Designing a nanobody against SecB

The target is the preprotein translocase subunit SecB from the DPANN group, or possibly one domain of it. Its binding site centers on a strand, with helices and loops nearby.

Target sequence: MNPKTNNKEVITMTIIGFNFKEIKVRKEEGVKGKINIKNNVIITDVKEQDLSLGDKSQSALKFVFEFSSKYDPDCGEITLVGDLLFMESSAKTKEILAGWKKSKNIPKDVMAGILNTVLTKCNIEALVLSQRVNLPPPIPLPSVKQDFKKEEKK

Starting nanobody: DVQLVESGGGLVQAGGSLRLSCAASGFTVSDYEMYWGRQAPGKGREWVSFISPGDGDTAYASSVKGRFTISRDNAKNTLYLQMNNLKPEDTALYYCAKMIEYGNTLIADSWGQGTQVTVSS

A model of the two together, with the target as the first chain:
């Protein structure tokens, strides 16, 4: 049994490209009090991508995404725009495009595969950008408590 | 099963106002984070505003803050976007979205076909 190395390899093997097109971070002055962070991602477009293998049984889709971290109340924002290339059978890609054009629907299995890559890469980039401008990390980071409290117990 | 139908778009002069509606079926609007986004000609989609479940906390893109107001009517299961002091750069296809949570990130799960807003100078 060979389980440990398979999780990422399955997702990575169907994704053949990833590219950021726009990386923005903005911090506002005079931030005080509690900051609430909202992270969002949306697939904004799905396009057929012509590969040099265009007449084969495989074809590619370009998924365009936007990730954002919003720091409330109006303390800052991180915006990441990009795309990834997803390779699949020509029959399946036509089906995905048809669903997208009709109702902006992406099948759940395709969406899960895409989101694993998008979220991983966007969270890493958002962490880096938040440090650059002294915004709090947009996702929880592990921390070691200086004092473990027995009364509080987890 | 889930449907979102936007309406209320149209042609309006700069400085004018419009109120967009997003009628929802197949789920209860107040149970989910709801968003208004827009897509301008030749550009990708961008987030405009969101409203949180329960308490109804709101947030706005800086380009629309102070001019746009998101709200919902739970009895009608409908989301609204009041747009005041419209500018030509607000011209876009406006759509609403139902969000679901995955880890620490909200994912657009469903969205509507959109309603066109065109702001003339």
């Amino acid at each position: 049994m060979n389980p440990k190395t398979n999780n990422k390899e399955v997702i990575t093997m169907t994704i053949i490209g990833f590219n950021f097109k726009e990386i923005k971070v903005r911090k506002e002055e005079g931030v005080k009090g509690k900051i609430n962070i909202k992270n969002n991602v949306i697939i904004t477009d799905v396009k057929e991508q012509d590969l040099s293998l265009g007449d084969k049984s495989q074809s590619a889709l370009k998924f365009v995404f936007e990730f954002s971290s919003k720091y409330d109340p109006d303390c800052g924002e991180i915006t990441l725009v990009g795309d990834l290339l997803f390779m699949e059978s020509s029959a399946k890609t036509k089906e995905i495009l048809a669903g997208w054009k009709k109702s902006k629907n992406i099948p759940k299995d395709v969406m899960a595969g895409i989101l694993n890559t998008v979220l991983t890469k966007c969270n890493i980039e958002a962490l880096v950008l938040s440090q650059r401008v002294n915004l709090p990390p947009p996702i929880p980071l592990p921390s070691v408590k200086q004092d473990f409290k027995k009364e509080e117990k987890k | 099963d889930v449907q979102l139908v936007e309406s209320g778009g149209g042609l309006v002069q700069a400085g004018g106002s419009l109120r967009l509606s997003c009628a929802a079926s197949g789920f209860t609007v107040s149970d989910y984070e709801m968003y208004w986004g827009r897509q301008a000609p030749g550009k990708g989609r961008e987030w405009v505003s969101f409203i949180s479940p329960g308490d109804g906390d709101t947030a706005y893109a800086s380009s629309v803050k102070g001019r746009f107001t998101i709200s919902r009517d739970n009895a009608k299961n409908t989301l609204y976007l009041q747009m005041n002091n419209l500018k030509p750069e607000d011209t876009a296809l406006y759509y609403c979205a139902k969000m679901i949570e995955y880890g620490n990130t909200l994912i657009a799960d469903s969205w509507g076909q959109g309603t066109q807003v065109t702001v003339s100078s």

Nothing here is measured: every structure and outcome is a computed prediction. Numbering is sequential along each chain and follows no antibody scheme.

The binder's CDR3 lies along the target strand, where binder L106 and A108 make backbone hydrogen bonds with target N39 and V41. Binder E33 (CDR1) forms a salt bridge with target K38, and framework W111 rests against target W100 and K104. Each variant is compared with the reference, the best design so far, initially the starting nanobody. All replacements are in the binder.

1. S52L+L106I. S52 in CDR2 grazes target K38, while L106 pairs with the strand and contacts target N40. The predicted binding verdict is strongly unfavorable. No reliable complex emerges, so contacts cannot explain the loss, and either replacement could be responsible.

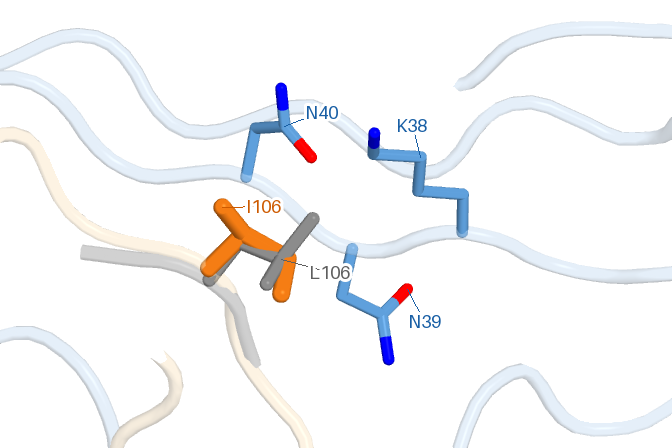
L106I beside target K38, N39 and N40, with the old side chain gray, the new one orange and target residues blue. Throughout, dashed lines are the polar contacts of just the one model drawn; the text counts only contacts that most of the models share.

2. F50H+S52G+A108G. F50 in CDR2 lies against target K38, S52 brushes it, and A108 touches target I42. These replacements leave predicted affinity about the same. H50 still meets K38, and G52 has no lasting contact. G108 keeps its backbone bond but loses I42, while binder M99 reaches target N40, so small losses and gains may cancel. The reference stays.

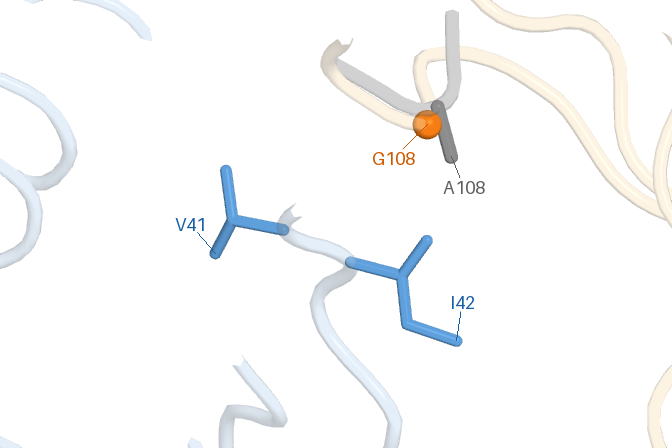
A108G beside target V41 and I42.

3. E33I+I107T. E33 pairs its charge with target K38, and I107 in CDR3 sits against target V41 and L115. Upon these replacements, the complex is predicted to form less readily. The binder adopts a different pose, with I33 at target G17 and T107 just reaching target S52. Removing both a salt bridge and a hydrophobic anchor probably undermines the original arrangement.

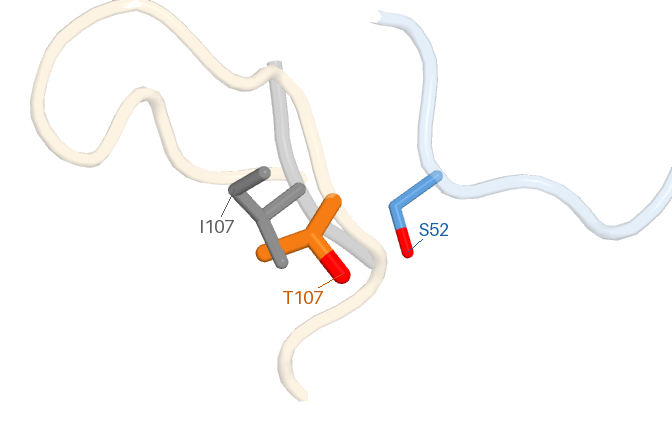
I107T near target S52, with the old binder laid onto the new pose.

4. Y102L+T105S. Both CDR3 residues touch target L119, and T105 also fits against target N39, N40 and V41. The variant is classified as strongly affinity-reducing in the prediction. The binder cannot be placed with confidence. Smaller side chains may underfill the space between strand and helix, but no contacts confirm this.

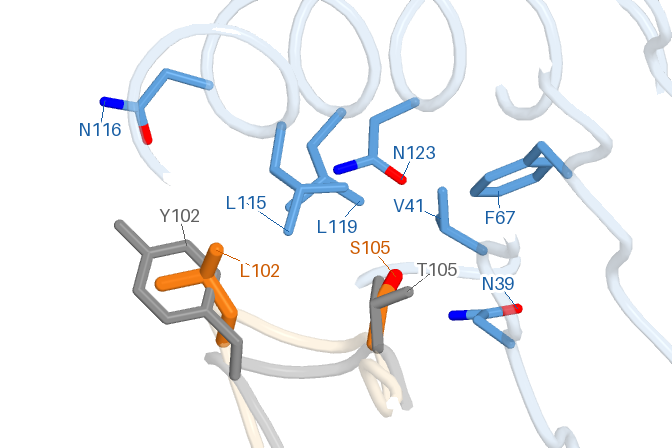
Y102L+T105S among target N39, V41, F67, L115 and L119.

5. Y35H+Y102F+T105F. Y35 in CDR1 has no stable target contact, Y102 meets target L119, and T105 spans L119 and the strand. The computed verdict on binding is strongly unfavorable. Again there is no dependable pose. Phenylalanine may be too large for position 105, although three simultaneous replacements leave the cause open.

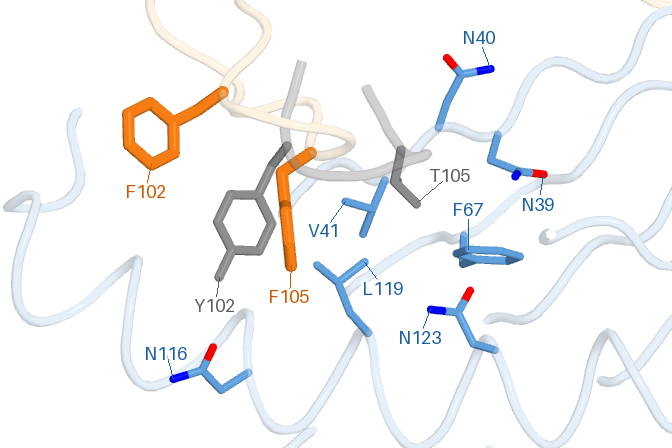
Y102F+T105F near target N39, V41, F67 and L119, with the variant laid onto the earlier design's pose.

6. F50Y+N104Y. F50 contacts target K38, while N104 in CDR3 makes a backbone hydrogen bond to target N39 and touches target P140. This pair raises predicted affinity and becomes the reference. Y50 stays on K38, Y104 keeps the old contacts and adds target I139, and binder S62 gains target D74. The aromatic ring at 104 plausibly covers the hydrophobic loop better, though its effect is not isolated.

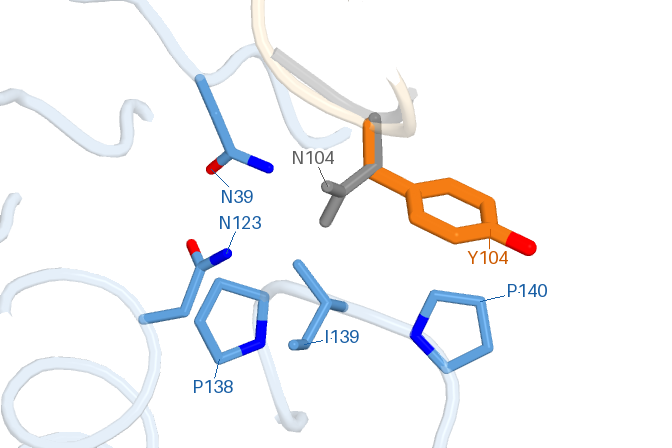
N104Y beside target N39, N123, I139 and P140.

7. D55G+L106I+I107R. D55 in CDR2 has no regular target partner, L106 lies along the strand against target K38 and N40, and I107 contacts target L115. With these replacements, the complex is expected to form far less readily. No trustworthy pose is found. Arginine probably suits the hydrophobic surface poorly, and L106I is also suspect, having now appeared in two large losses.

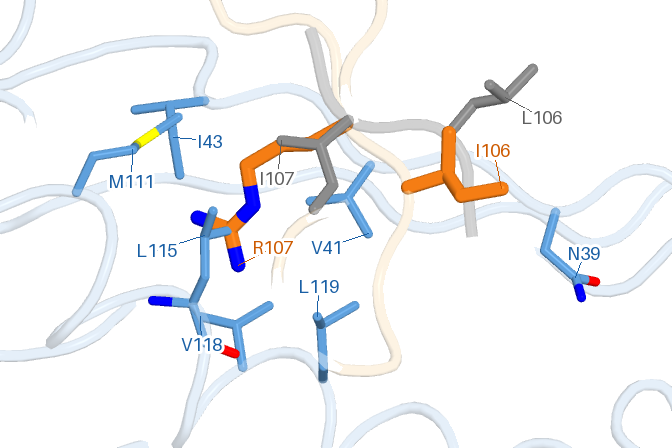
L106I+I107R near target N39, V41, M111 and L115, with the variant laid onto the earlier design's pose.

8. E101K+L106D+A108I. E101 in CDR3 makes no persistent contact, the L106 side chain touches target K38 and N40, and A108 touches target I42. The predicted classification is roughly affinity-neutral, and the reference stays. K101 remains unengaged, D106 keeps only the backbone bonds, and I108 reaches target N40 as well as I42. Packing gained at 108 may offset packing lost at 106.

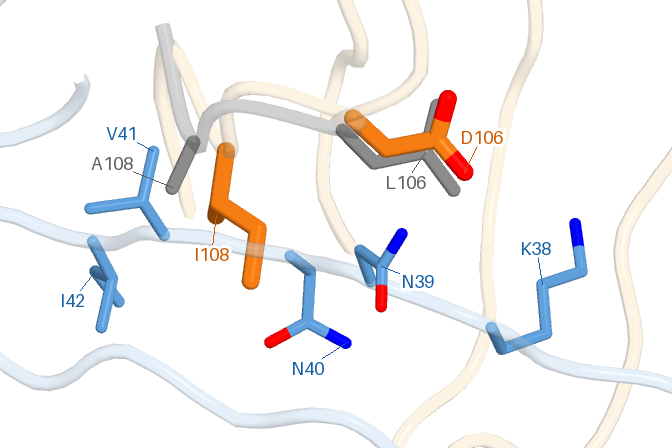
L106D+A108I along target K38 to I42.

9. Y104G+T105I. Y104 bonds to target N39 and covers target I139 and P140, while T105 nestles between the strand and target L119. For modelled binding, the verdict is strongly unfavorable. G104 holds none of its predecessor's contacts, and I105 loses target V41. Glycine removes the ring and adds flexibility, which likely loosens the loop, but isoleucine may contribute too.

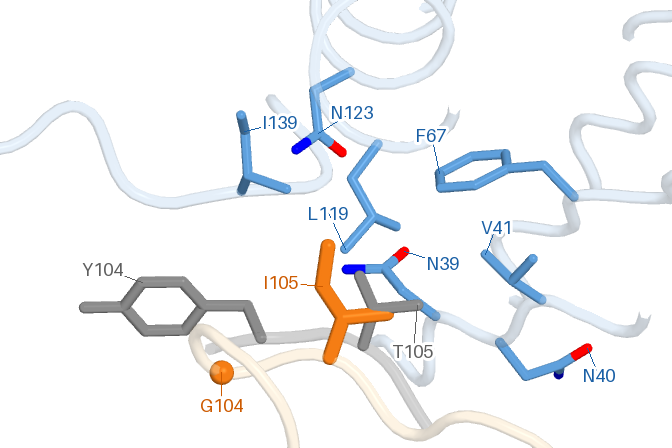
Y104G+T105I among target N39, V41, L119 and I139.

10. Y50W+A108I. Y50 leans on target K38, and A108 on target I42. Together the replacements lower predicted affinity. Both new residues keep those partners, and binder R45 gains I42, but the salt bridge from binder E33 to K38 disappears. Since A108I is tolerated in variant 8, the likelier cause is bulky tryptophan disturbing the lysine's surroundings.

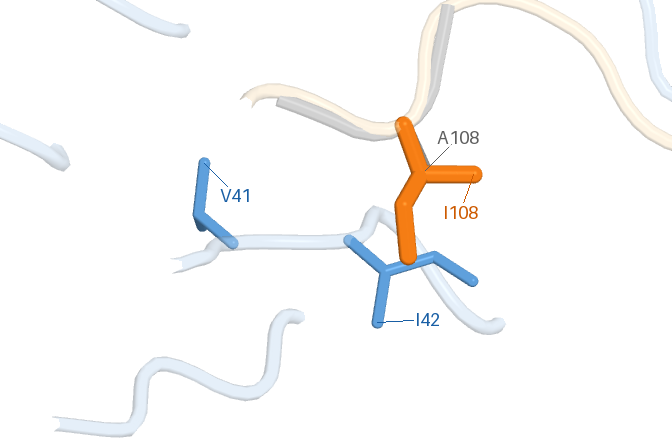
A108I beside target V41 and I42.

11. Y50D+L106D+A108I. Y50 and L106 both touch target K38, L106 also meets target N40, and A108 meets target I42. Upon these replacements, the modelled complex forms more readily, and this variant becomes the reference. The pose shifts: D50 forms a salt bridge with K38 in place of binder E33, D106 keeps the backbone pairing, and I108 spreads over target N40, V41 and I42. In the binder framework, R45 leaves target T44 for I42 and a salt bridge with target E66, W47 reaches K38, and S62 loses its packing against target D74. Comparison with variant 8 suggests that the new charge at 50 helps, although that variant also carries E101K.

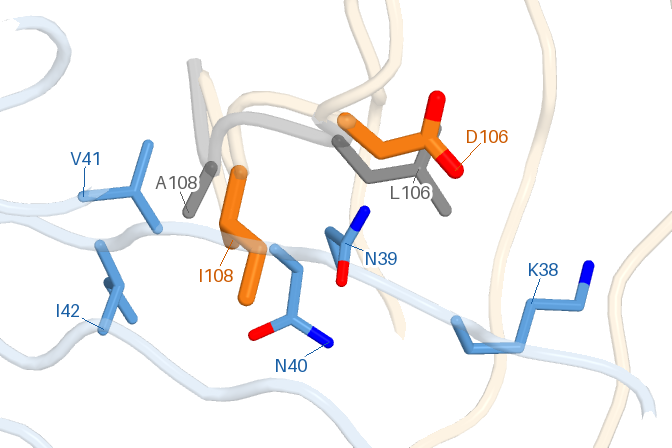
L106D+A108I against target K38, N39, N40, V41 and I42.

12. D50F+E101K. D50 holds the salt bridge to target K38, while E101 has no consistent target partner. The prediction classifies this variant as affinity-reducing. Neither new side chain engages the target, and binder R45, W47 and S62 lose contacts with target I42, K38 and D72, respectively. Giving up a charge pair without compensation is a plausible cause.

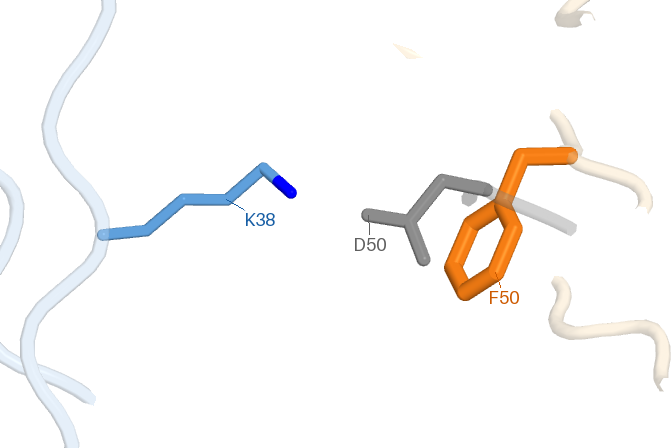
D50F near target K38.

13. D50F+M99A. D50 again starts paired with target K38, and M99 in CDR3 only skims target N40. The combination raises computed affinity and becomes the reference. Here F50 lies against K38, and binder E33 recovers its salt bridge. The framework contacts lost in variant 12 go here too, but binder W47 now hydrogen-bonds to N40 and touches target I42. The contrast suggests that a smaller residue at 99 makes room for this arrangement, though keeping E101 may also matter.

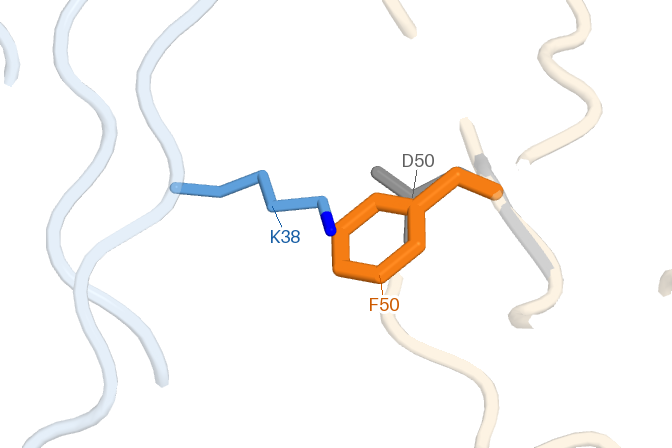
D50F near target K38, with the old binder laid onto the new pose.

14. Y104N+D106N. Y104 covers target I139 and P140, and in this reference D106 forms a salt bridge with target K38 and touches target N40. The predicted binding verdict is strongly unfavorable. N104 loses I139, and N106 retains only backbone bonds. Binder Y35 gains a hydrogen bond to N40, but binder W47 and I108 lose their hold on that residue. Both the missing ring and the missing charge probably count.

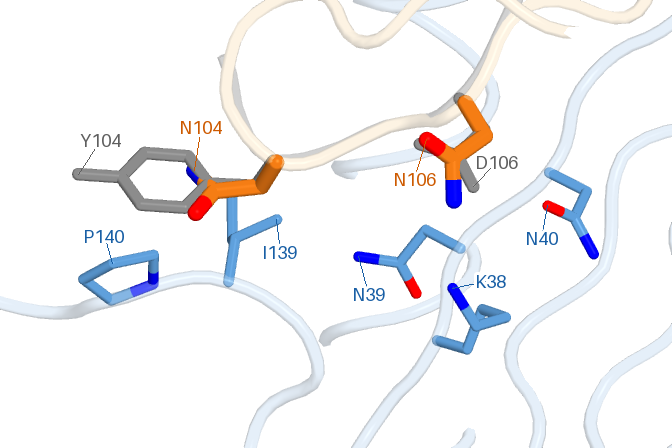
Y104N+D106N beside target K38, N39, N40, I139 and P140.

15. T105V+D106L. T105 contacts target N39, N40, V41 and L119, and D106 pairs with target K38. These replacements sharply lower predicted affinity. V105 keeps the same neighbors, but L106 loses K38 and N40, and binder W47 disengages from N40 and target I42. Leucine serves at 106 in earlier references, so the apparent need for aspartate probably depends on context. Loss of the threonine hydroxyl may also contribute.

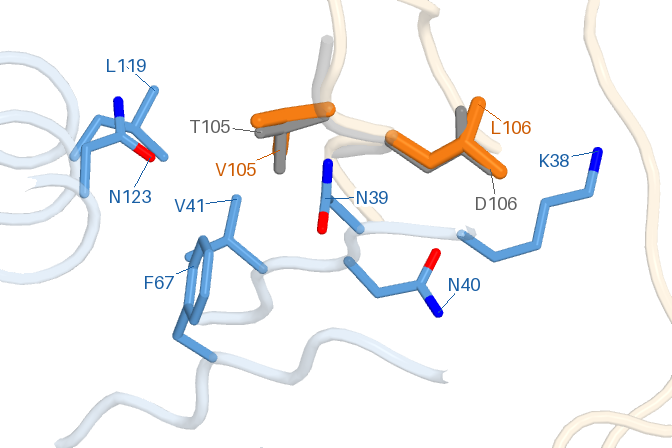
T105V+D106L among target K38, N39, N40, V41 and L119.

16. S52W+D106W. S52 has no sustained target contact, while D106 engages target K38 and N40. Upon this change, the complex is predicted to form far less readily. W52 finds no partner, and W106 keeps the backbone bonds and touches K38 but cannot pair with its charge. Binder W111 gains target I43, while binder W47, S62 and I108 each lose an interaction. Bulk appears to be a poor substitute for the salt bridge.

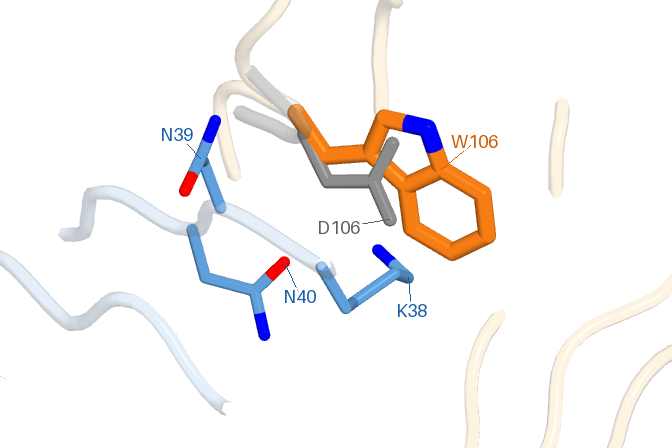
D106W beside target K38, N39 and N40.

The best design overall is variant 13, which carries M99A+N104Y+L106D+A108I, with position 50 back to its original phenylalanine. It is predicted to bind far better than the starting nanobody, and its interface is modelled with confidence.

Final sequence: DVQLVESGGGLVQAGGSLRLSCAASGFTVSDYEMYWGRQAPGKGREWVSFISPGDGDTAYASSVKGRFTISRDNAKNTLYLQMNNLKPEDTALYYCAKAIEYGYTDIIDSWGQGTQVTVSS

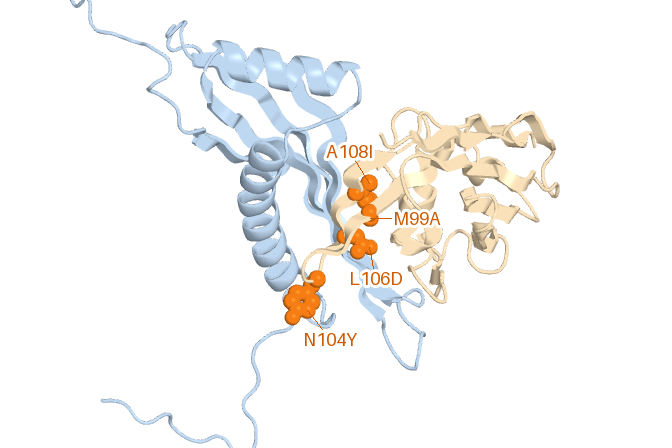
The whole final complex, with the target pale blue, the binder pale orange and side chains that differ from the start as orange spheres.

The predictions favor a CDR3 that pairs its backbone with target N39 and V41 through binder positions 104, 106 and 108. Along that stretch, they favor tyrosine at 104 over target I139 and P140, threonine at 105 between the strand and target L119, and isoleucines at 107 and 108 against target L115 and I42, respectively. Target K38 is best served by acidic binder residues at 33 and 106 with phenylalanine at 50, in a design with alanine at 99. The binder framework extends the interface: R45 and K65 form salt bridges with target E66 and D72, S62 bonds to target D74, and W47 and W111 both meet target I42.

The predictions disfavor shrinking 104, replacing T105, putting polar or charged residues at 107, placing tryptophan at 50, and removing the charge at 106 once it pairs with target K38. Because every variant combines replacements, these preferences are best supported as a set.